# Side-chain chemistry at the interface of a nanobody and a DUF3168 domain-containing protein

The target is a DUF3168 domain-containing protein, with the sequence: MNQITTQLNRIIARLKLNEKLSKVKFIREHGNHSAEVNLTEFLAVVAVTDTSLSKKFVGDYLSPTVKGERFVAKVQIFVYAPSSENGNGLSEVTCEILQGLKKADTEKIIYDTSVSAIDFDNDMNAIYRKVEFTMEFCLCEEV

The starting nanobody, numbered sequentially along its chain like the target, is: EVQLVESGGGLVQAGGSLRLSCVASGIAYGLVAMAWYRQPPGNERDWVATIVYDKLLYADSVKGRFTVSRDNAKNTLYLQMNSLEPEDTATYYCWDFWNRIWGQGTLVTVSS

The two are predicted to dock like this:
């Protein structure tokens, strides 16, 4: 079971419960998405960019028979505005995502959240903002 | 500085129930990986239960009787203990795996 995917999917599912984000399409990055050249809705592309061991702990027994290792992952959400709106609403949607991440993080595993300036993506033919954060998780295994 | 304070211990008759609380203060992160241990009089500390994210692990001796849970909004870990037996008599400690901090303990005495 992919622990990163599980934790991230739970956070994204909780974001989607926010009515203000109901018109935002969330997808995981699968490489080539240029086939959708003209966006008609807001698109949030979620990618994990780095995974590393937490320096505090390298392996620990969570029970006599289960060992856990604490990891951190860096996550990016690219928020694209639809072409038809000429970028209107990008900052508002990004703000709702930021607020939603706080509400979605009931386990308090997200930190170091930041938002980029507006930029242009030639492949998507759209302006975007990038929301970045660090997320922790445990890789747990029966031993 | 992280501190853990247990409460809810006391004297209870066999078959009874208690709910222990462990309140954390000074934490920068949520109560992500936590455990309950217990130390019976004159014995070493024994593992009771662990909660890590949404995984729950229990010692065989307490399965079906004890339930660990967490409320991160209140920075509190709970241990619900049902169907208590005299063998459950111990000082109960909460443990934070990531911060490696013990609480001071709360005494539970189960009389027959």
């Amino acid at each position: 079971m992919n622990q990163i995917t599980t934790q991230l999917n739970r956070i994204i599912a909780r974001l989607k419960l926010n009515e203000k984000l109901s018109k935002v399409k969330f997808i995981r990055e699968h490489g080539n998405h240029s086939a959708e050249v003209n966006l008609t809705e807001f698109l949030a592309v979620v990618a994990v960019t780095d995974t590393s061991l937490s320096k505090k702990f390298v392996g620990d027994y969570l029970s006599p028979t289960v060992k856990g290792e604490r990891f951190v992952a860096k996550v990016q959400i690219f928020v694209y505005a639809p072409s038809s709106e000429n970028g209107n609403g990008l900052s508002e949607v990004t703000c709702e995502i930021l607020q939603g991440l706080k509400k979605a993080d009931t386990e308090k595993i997200i930190y170091d959240t930041s938002v980029s300036a507006i930029d242009f993506d030639n492949d998507m033919n759209a302006i975007y903002r990038k929301v970045e954060f660090t997320m922790e998780f445990c890789l747990c295994e029966e031993v | 500085e992280v501190q853990l304070v247990e409460s809810g211990g006391g004297l209870v008759q066999a078959g009874g129930s208690l709910r222990l609380s462990c309140v954390a203060s000074g934490i920068a992160y949520g109560l992500v990986a936590m455990a309950w241990y217990r130390q019976p009089p004159g014995n070493e500390r024994d593992w009771v239960a662990t909660i890590v994210y949404d995984k729950l692990l229990y010692a065989d001796s307490v399965k079906g009787r004890f339930t660990v849970s967490r409320d991160n909004a209140k920075n509190t870990l709970y241990l619900q203990m049902n169907s208590l037996e005299p063998e459950d008599t111990a000082t109960y400690y909460c443990w934070d795996f990531w911060n490696r901090i013990w609480g001071q303990g709360t005494l539970v005495t189960v009389s027959s």

All structures and binding effects described here are inferred by computation, and none has been measured.

## CDR1 and CDR2 against the target surface

According to the prediction, the V32→N variant binds the target better than the starting design. The CDR1 valine rests against I109 in a target loop, whereas asparagine hydrogen-bonds to the backbone of target E107 and to target E136. Binder Y53 also gains a hydrogen bond to E136, although binder K55 leaves target C140 and binder N72 loses its bond to the backbone of target T106. A small amide plausibly suits these polar surroundings better than a hydrocarbon does. This variant becomes the baseline, the design on which further mutations are made.

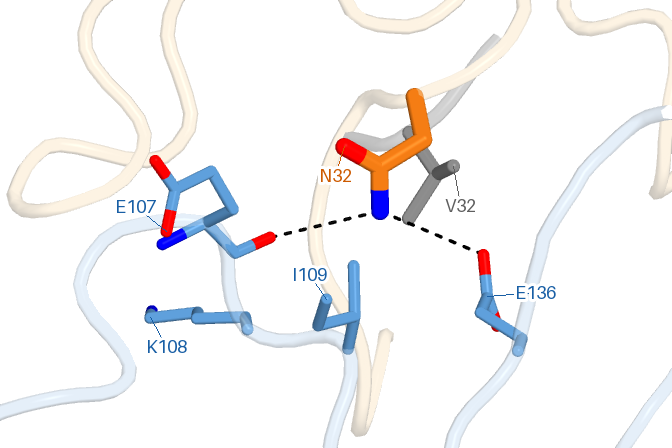
V32→N near target E107, K108, I109 and E136, with the old side chain in gray, the new one in orange and target residues in blue. In every panel, a dashed line is a polar contact in that particular model; the description keeps to bonds found in a majority of the models.

Predicted binding after D54→E, in CDR2, is about the same. Both acids form a salt bridge with R10 on a target helix, so the extra methylene seems to add reach where none is needed. Binder N72 stops packing against target K108, at no evident cost. The baseline keeps D54.

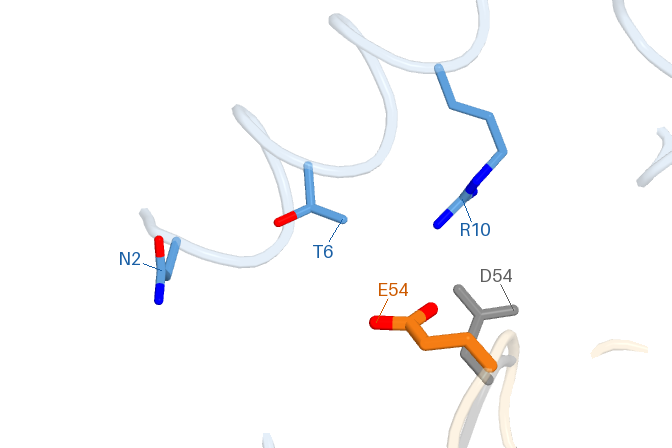
D54→E beside target N2, T6 and R10.

Following A33→W, the modelled complex shows improved binding. The CDR1 alanine makes no lasting contact, but tryptophan lies across target F57, G59, L62, G68, E69, R70 and C138. Glycines leave room for a broad ring, and the indole probably fills space that a methyl group leaves empty. Nearby, binder W47 gains a hydrogen bond to the L62 backbone, binder L57 packs against L62, and K55 returns to C140. The gain comes despite a few lost contacts, including the bond from N32 to target E136. W33 joins the baseline.

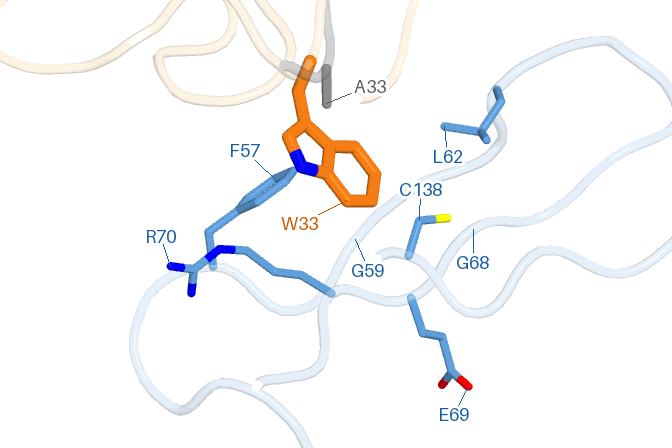
A33→W among target F57, G59, L62, G68, E69, R70 and C138.

## CDR3 and the rim of the interface

The N99→D variant is predicted to bind much as the baseline does. Neither residue at this CDR3 position keeps in contact with the target, which may be why the added negative charge matters so little. The mutation is not retained.

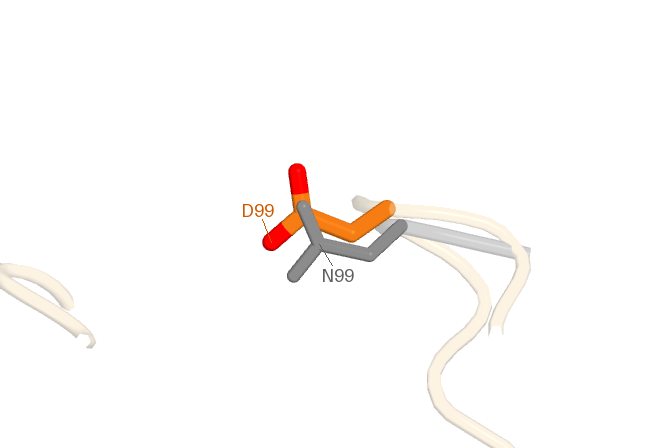
N99→D, with no target residue close enough to be drawn.

Computed binding after Y29→R is stronger. Tyrosine and arginine at this CDR1 position both merely graze target K108, and the contacts do not explain the improvement. R29 is carried forward.

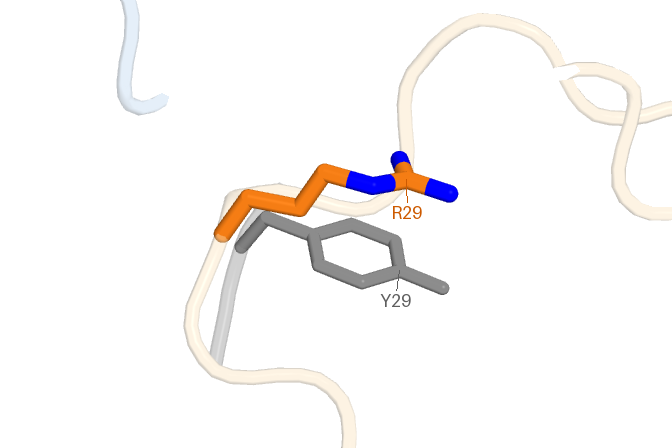
Y29→R, with no target residue near enough to appear.

Following F97→Y, the complex shows essentially unchanged binding in the prediction. Both CDR3 rings pack against target F57, D60 and L62, and the tyrosine hydroxyl adds a hydrogen bond to the L62 backbone. Such a bond may do no more than repay the cost of taking the hydroxyl out of water. The baseline keeps F97.

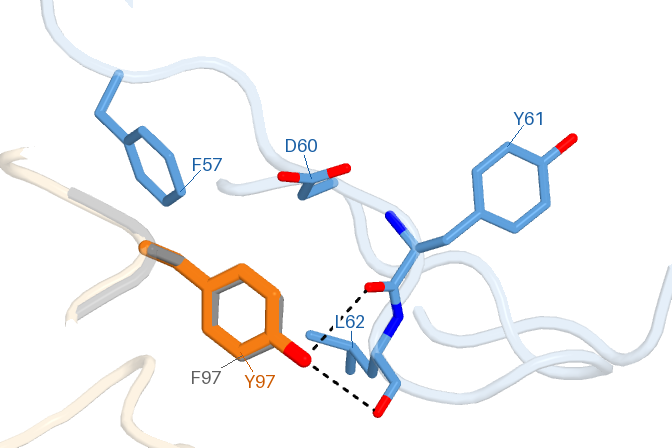
F97→Y beside target F57, D60, Y61 and L62.

According to the prediction, the G30→P/N32→K/Y53→F/R100→I variant binds far worse than the baseline. Proline gives up the glycine's faint contact with target E107 and K108, and it restricts the CDR1 backbone. K32 trades the hydrogen bond to the E107 backbone for one to the K108 backbone and forms a salt bridge with target E136. F53 preserves the tyrosine's packing but cannot hydrogen-bond to E136, while I100 abandons the salt bridge with target D60. The new ion pair evidently does not offset the other changes, though the loss cannot be assigned to any one mutation. None is kept.

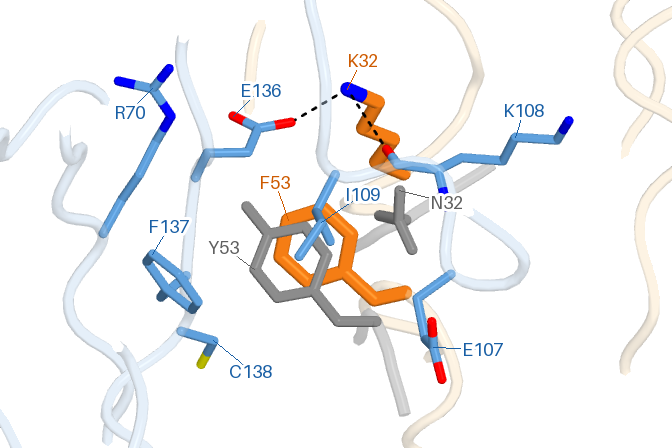
Y53→F and N32→K near target R70, E107, K108, I109, E136, F137 and C138.

## The strand surface around target L62

Binding after L57→G, in the binder's CDR2, is predicted to be much weaker. Leucine covers target L62 and V66, two aliphatic strand residues, and glycine touches neither. Other contacts also lapse: W33 with target G59, W47 with the L62 backbone, and K55 with target C140. The leucine therefore appears both to bury hydrophobic surface and to steady its neighbours, and it stays in the baseline.

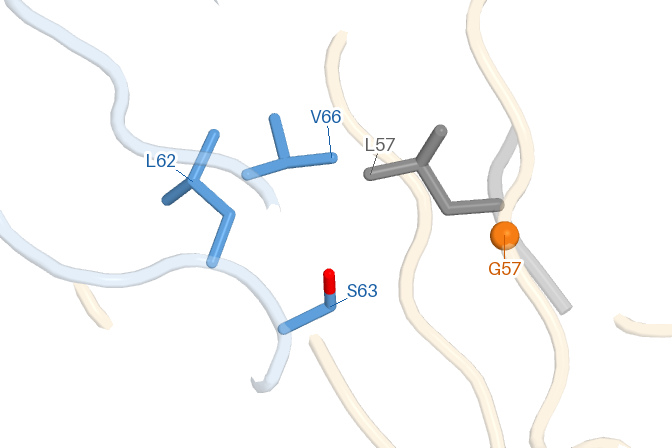
Binder L57→G opposite target L62, S63 and V66.

Following W33→Y, the modelled complex shows severely impaired binding. Of the tryptophan's partners on the target, tyrosine retains only L62 and C138, adding contact with F137 and a hydrogen bond to the C138 backbone. The nanobody shifts on the target, and binder W47 and Y53 lose their hydrogen bonds to L62 and E136, respectively. Aromatic character alone seems insufficient here, with the larger indole probably needed to span the surface toward target F57 and R70. W33 is kept.

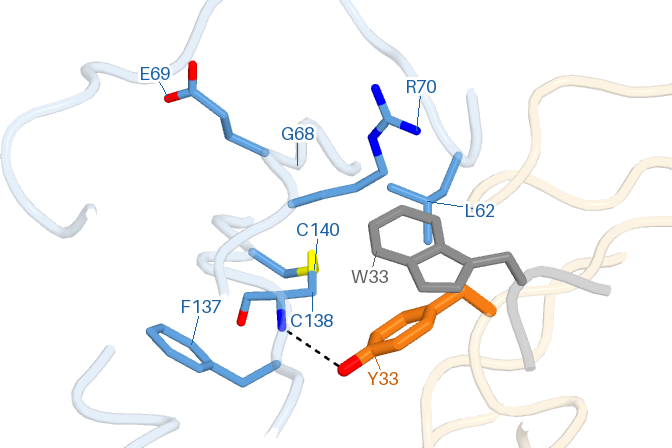
W33→Y among target L62, G68, E69, R70, F137, C138 and C140.

The F97→G variant is expected to bind far more weakly than the baseline. Glycine forfeits the packing against target F57, D60 and L62, and binder W33 loses touch with target G68, E69 and R70. Binder R29 gains a salt bridge with target E136 but also approaches the like charge of target R70. Given that tyrosine is tolerated, position 97 appears to need bulk, both to cover L62 and perhaps to hold W33 in place. The glycine is discarded.

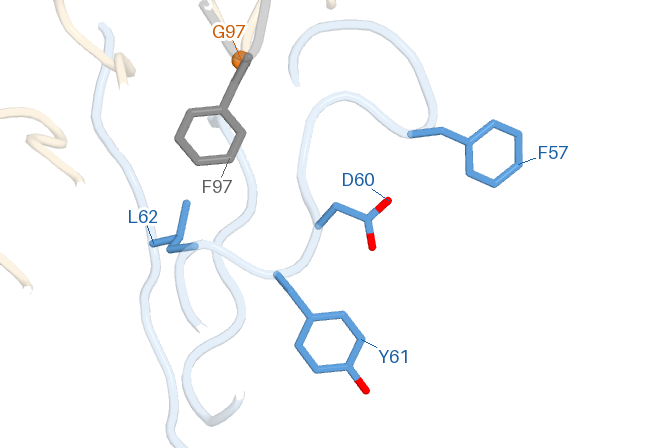
F97→G beside target F57, D60, Y61 and L62.

Predicted binding after Y53→L/L57→K/F97→P/R100→K is much weaker. The variant cannot be placed on the target with confidence, so only the baseline contacts can be interpreted. The mutations remove the ring lying on target I109, E136, F137 and C138, put a charge where leucine meets target L62 and V66, introduce proline into CDR3, and alter the partner of target D60. Disturbing both hydrophobic positions 57 and 97 is a plausible cause, but the individual effects are unresolved. The baseline is unchanged.

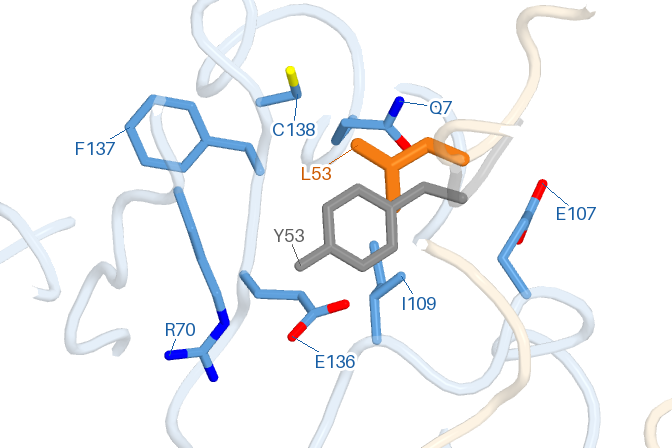
Y53→L, shown with target Q7, R70, E107, I109, E136, F137 and C138.

## CDR2 between the target's helix and strands

Following Y53→T/D54→F/K55→I/F97→I, the computed complex shows improved binding. T53 still touches target I109 and E136, but gives up the tyrosine's contacts with F137 and C138 and its hydrogen bond to E136, which now accepts one from binder W33. F54 replaces the salt bridge to target R10 with broad packing against Q7, R10 and R14 on the helix and E107 and I109 in the loop. Long polar side chains have hydrocarbon stems on which a ring can lie, so a charged surface need not demand a charged partner.

I55 covers target C138 as well as C140, and I97 retains D60 and L62 while releasing F57. The CDR2 loop has in effect moved its aromatic ring one position along and become more hydrophobic. This may account for the gain, although no mutation is tested alone. All four enter the baseline.

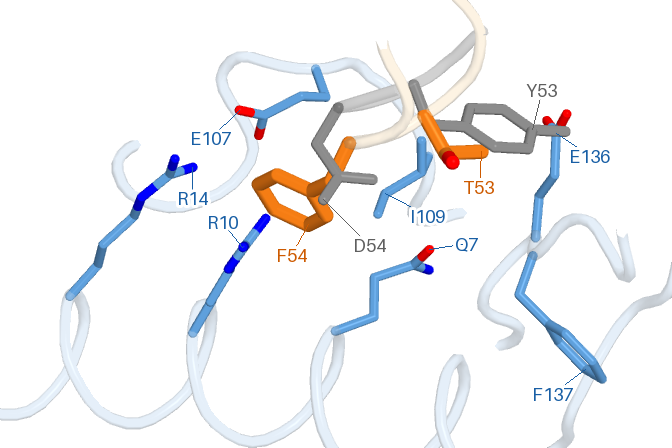
Y53→T and D54→F near target Q7, R10, R14, E107, I109, E136 and F137.

According to the prediction, the T50→I/T53→K/I55→Y/W98→D variant binds far worse than the baseline, and it has no reliably modelled position on the target. In the baseline, T50 hydrogen-bonds to the backbone of target L62, using a hydroxyl that isoleucine lacks, and W98 packs against target F57 and R70, a surface that aspartate is too small to cover. Lysine and tyrosine also add bulk near target I109 and the two cysteines. Any of these changes could contribute, and none is adopted.

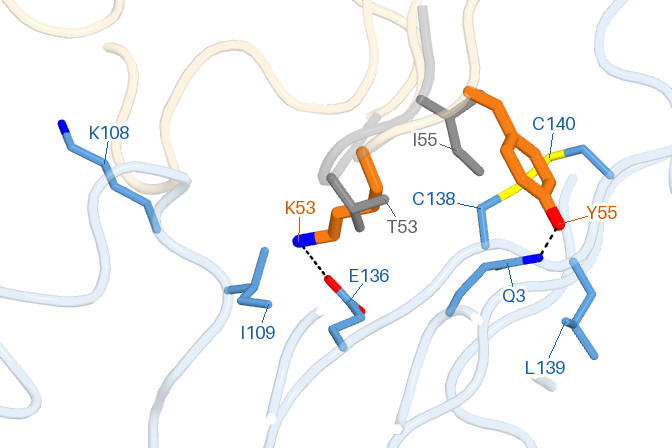
T53→K and I55→Y, shown with target Q3, K108, I109, E136, C138, L139 and C140.

Binding after V52→L/F54→L/I97→F/R100→F is computed to be much weaker. L52 adds target L62 to the valine's contact with C138, but L54 no longer reaches target R14 or I109. The restored F97 touches only L62, and F100 exchanges the salt bridge with target D60 for packing against target V58. Binder W33 also loses target G59 and G68, and W47 loses its bond to the L62 backbone. Hydrophobic side chains evidently do not help indiscriminately. Both this variant and the one carrying R100→I lose the D60 salt bridge, which suggests a role for it without isolating one. The baseline stands.

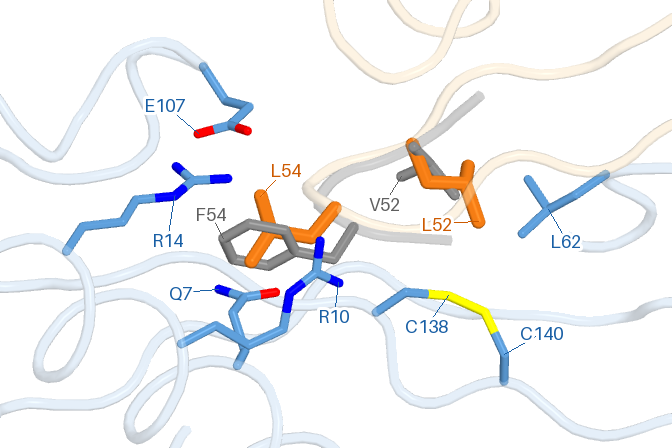
F54→L and V52→L near target Q7, R10, R14, L62, E107, C138 and C140.

Following T50→N/V52→I/T53→S/I55→E, predicted binding is greatly impaired, and the arrangement of the complex is too uncertain to give contacts. The mutations change the hydrogen-bonding partner of the target L62 backbone, enlarge the residue against C138, trim the one against I109, and put an acid where isoleucine covers C138 and C140. Burying that charge could be costly, but its effect cannot be separated from the others. These mutations are set aside.

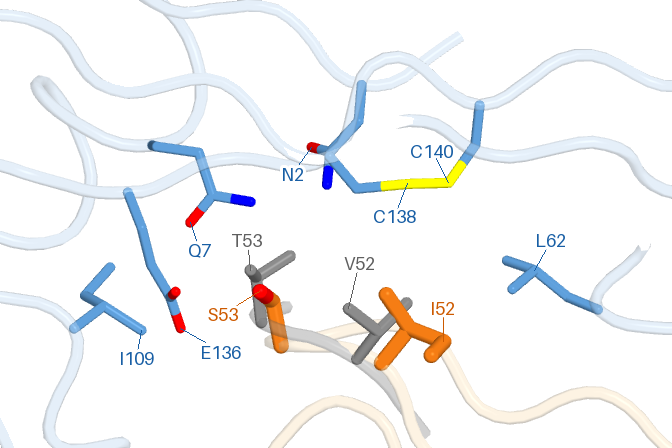
T53→S and V52→I, shown with target N2, Q7, L62, I109, E136, C138 and C140.

The W33→A/T53→Y/F54→D/I55→K variant, which restores four starting residues, is predicted to bind far worse than the baseline. Y53 recovers its packing on target F137 and C138 and its hydrogen bond to E136, and D54 recovers the salt bridge with target R10. However, A33 and K55 hold no stable contact, the broad packing of F54 is gone, and the nanobody shifts, breaking the bond from N32 to the backbone of target E107. The result agrees with the earlier gains from W33 and from the set that remodelled CDR2, and the reversions are not kept.

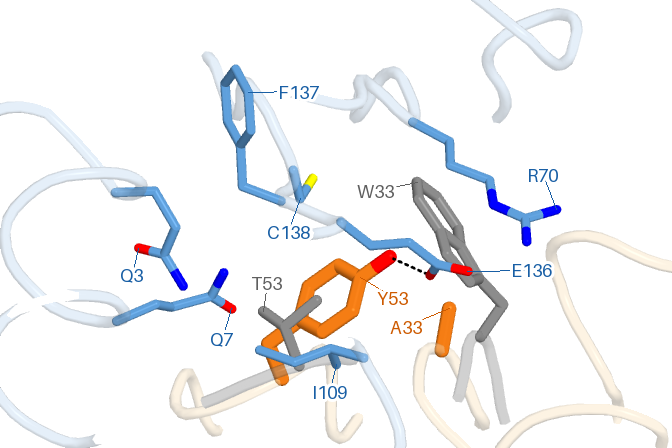
T53→Y and W33→A near target Q3, Q7, R70, I109, E136, F137 and C138.

## The interface as a whole

The best design overall carries Y29→R/V32→N/A33→W/Y53→T/D54→F/K55→I/F97→I. It is predicted to bind far better than the starting nanobody, and its interface is modelled with confidence.

Its sequence is: EVQLVESGGGLVQAGGSLRLSCVASGIARGLNWMAWYRQPPGNERDWVATIVTFILLYADSVKGRFTVSRDNAKNTLYLQMNSLEPEDTATYYCWDIWNRIWGQGTLVTVSS

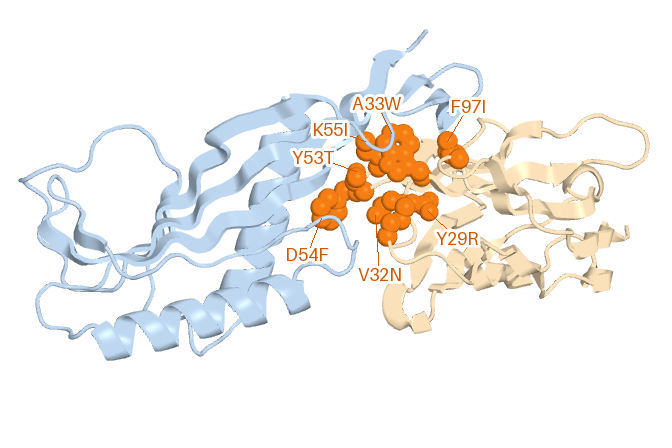
The whole final complex, with the target in pale blue, the binder in pale orange and side chains that differ from the start as orange spheres.

The predictions favor a binder that thoroughly covers the target surface around L62 and C138. The clearest requirements are tryptophan at binder position 33, a hydrophobic side chain such as leucine at 57, and a substantial one at 97, where phenylalanine and tyrosine perform alike and isoleucine serves in the best design. In CDR2, they favor T53, F54 and I55 as a set, with the ring lying between the target helix and I109 and the isoleucine over C138 and C140.

Around this core, the predictions favor asparagine at binder position 32, facing the backbone of target E107, and arginine at 29, for reasons the contacts leave open. Binder T50 at the L62 backbone, W98 against target F57 and R70, and R100 paired with target D60 are prudent to retain, although each is altered only in combination. The changes to avoid are a smaller residue at 33, glycine at 57 or 97 and, less certainly, new charges at the hydrophobic contacts. An added hydrogen bond or salt bridge is not in itself a sign of better predicted binding on this target, particularly when packing is lost along with it.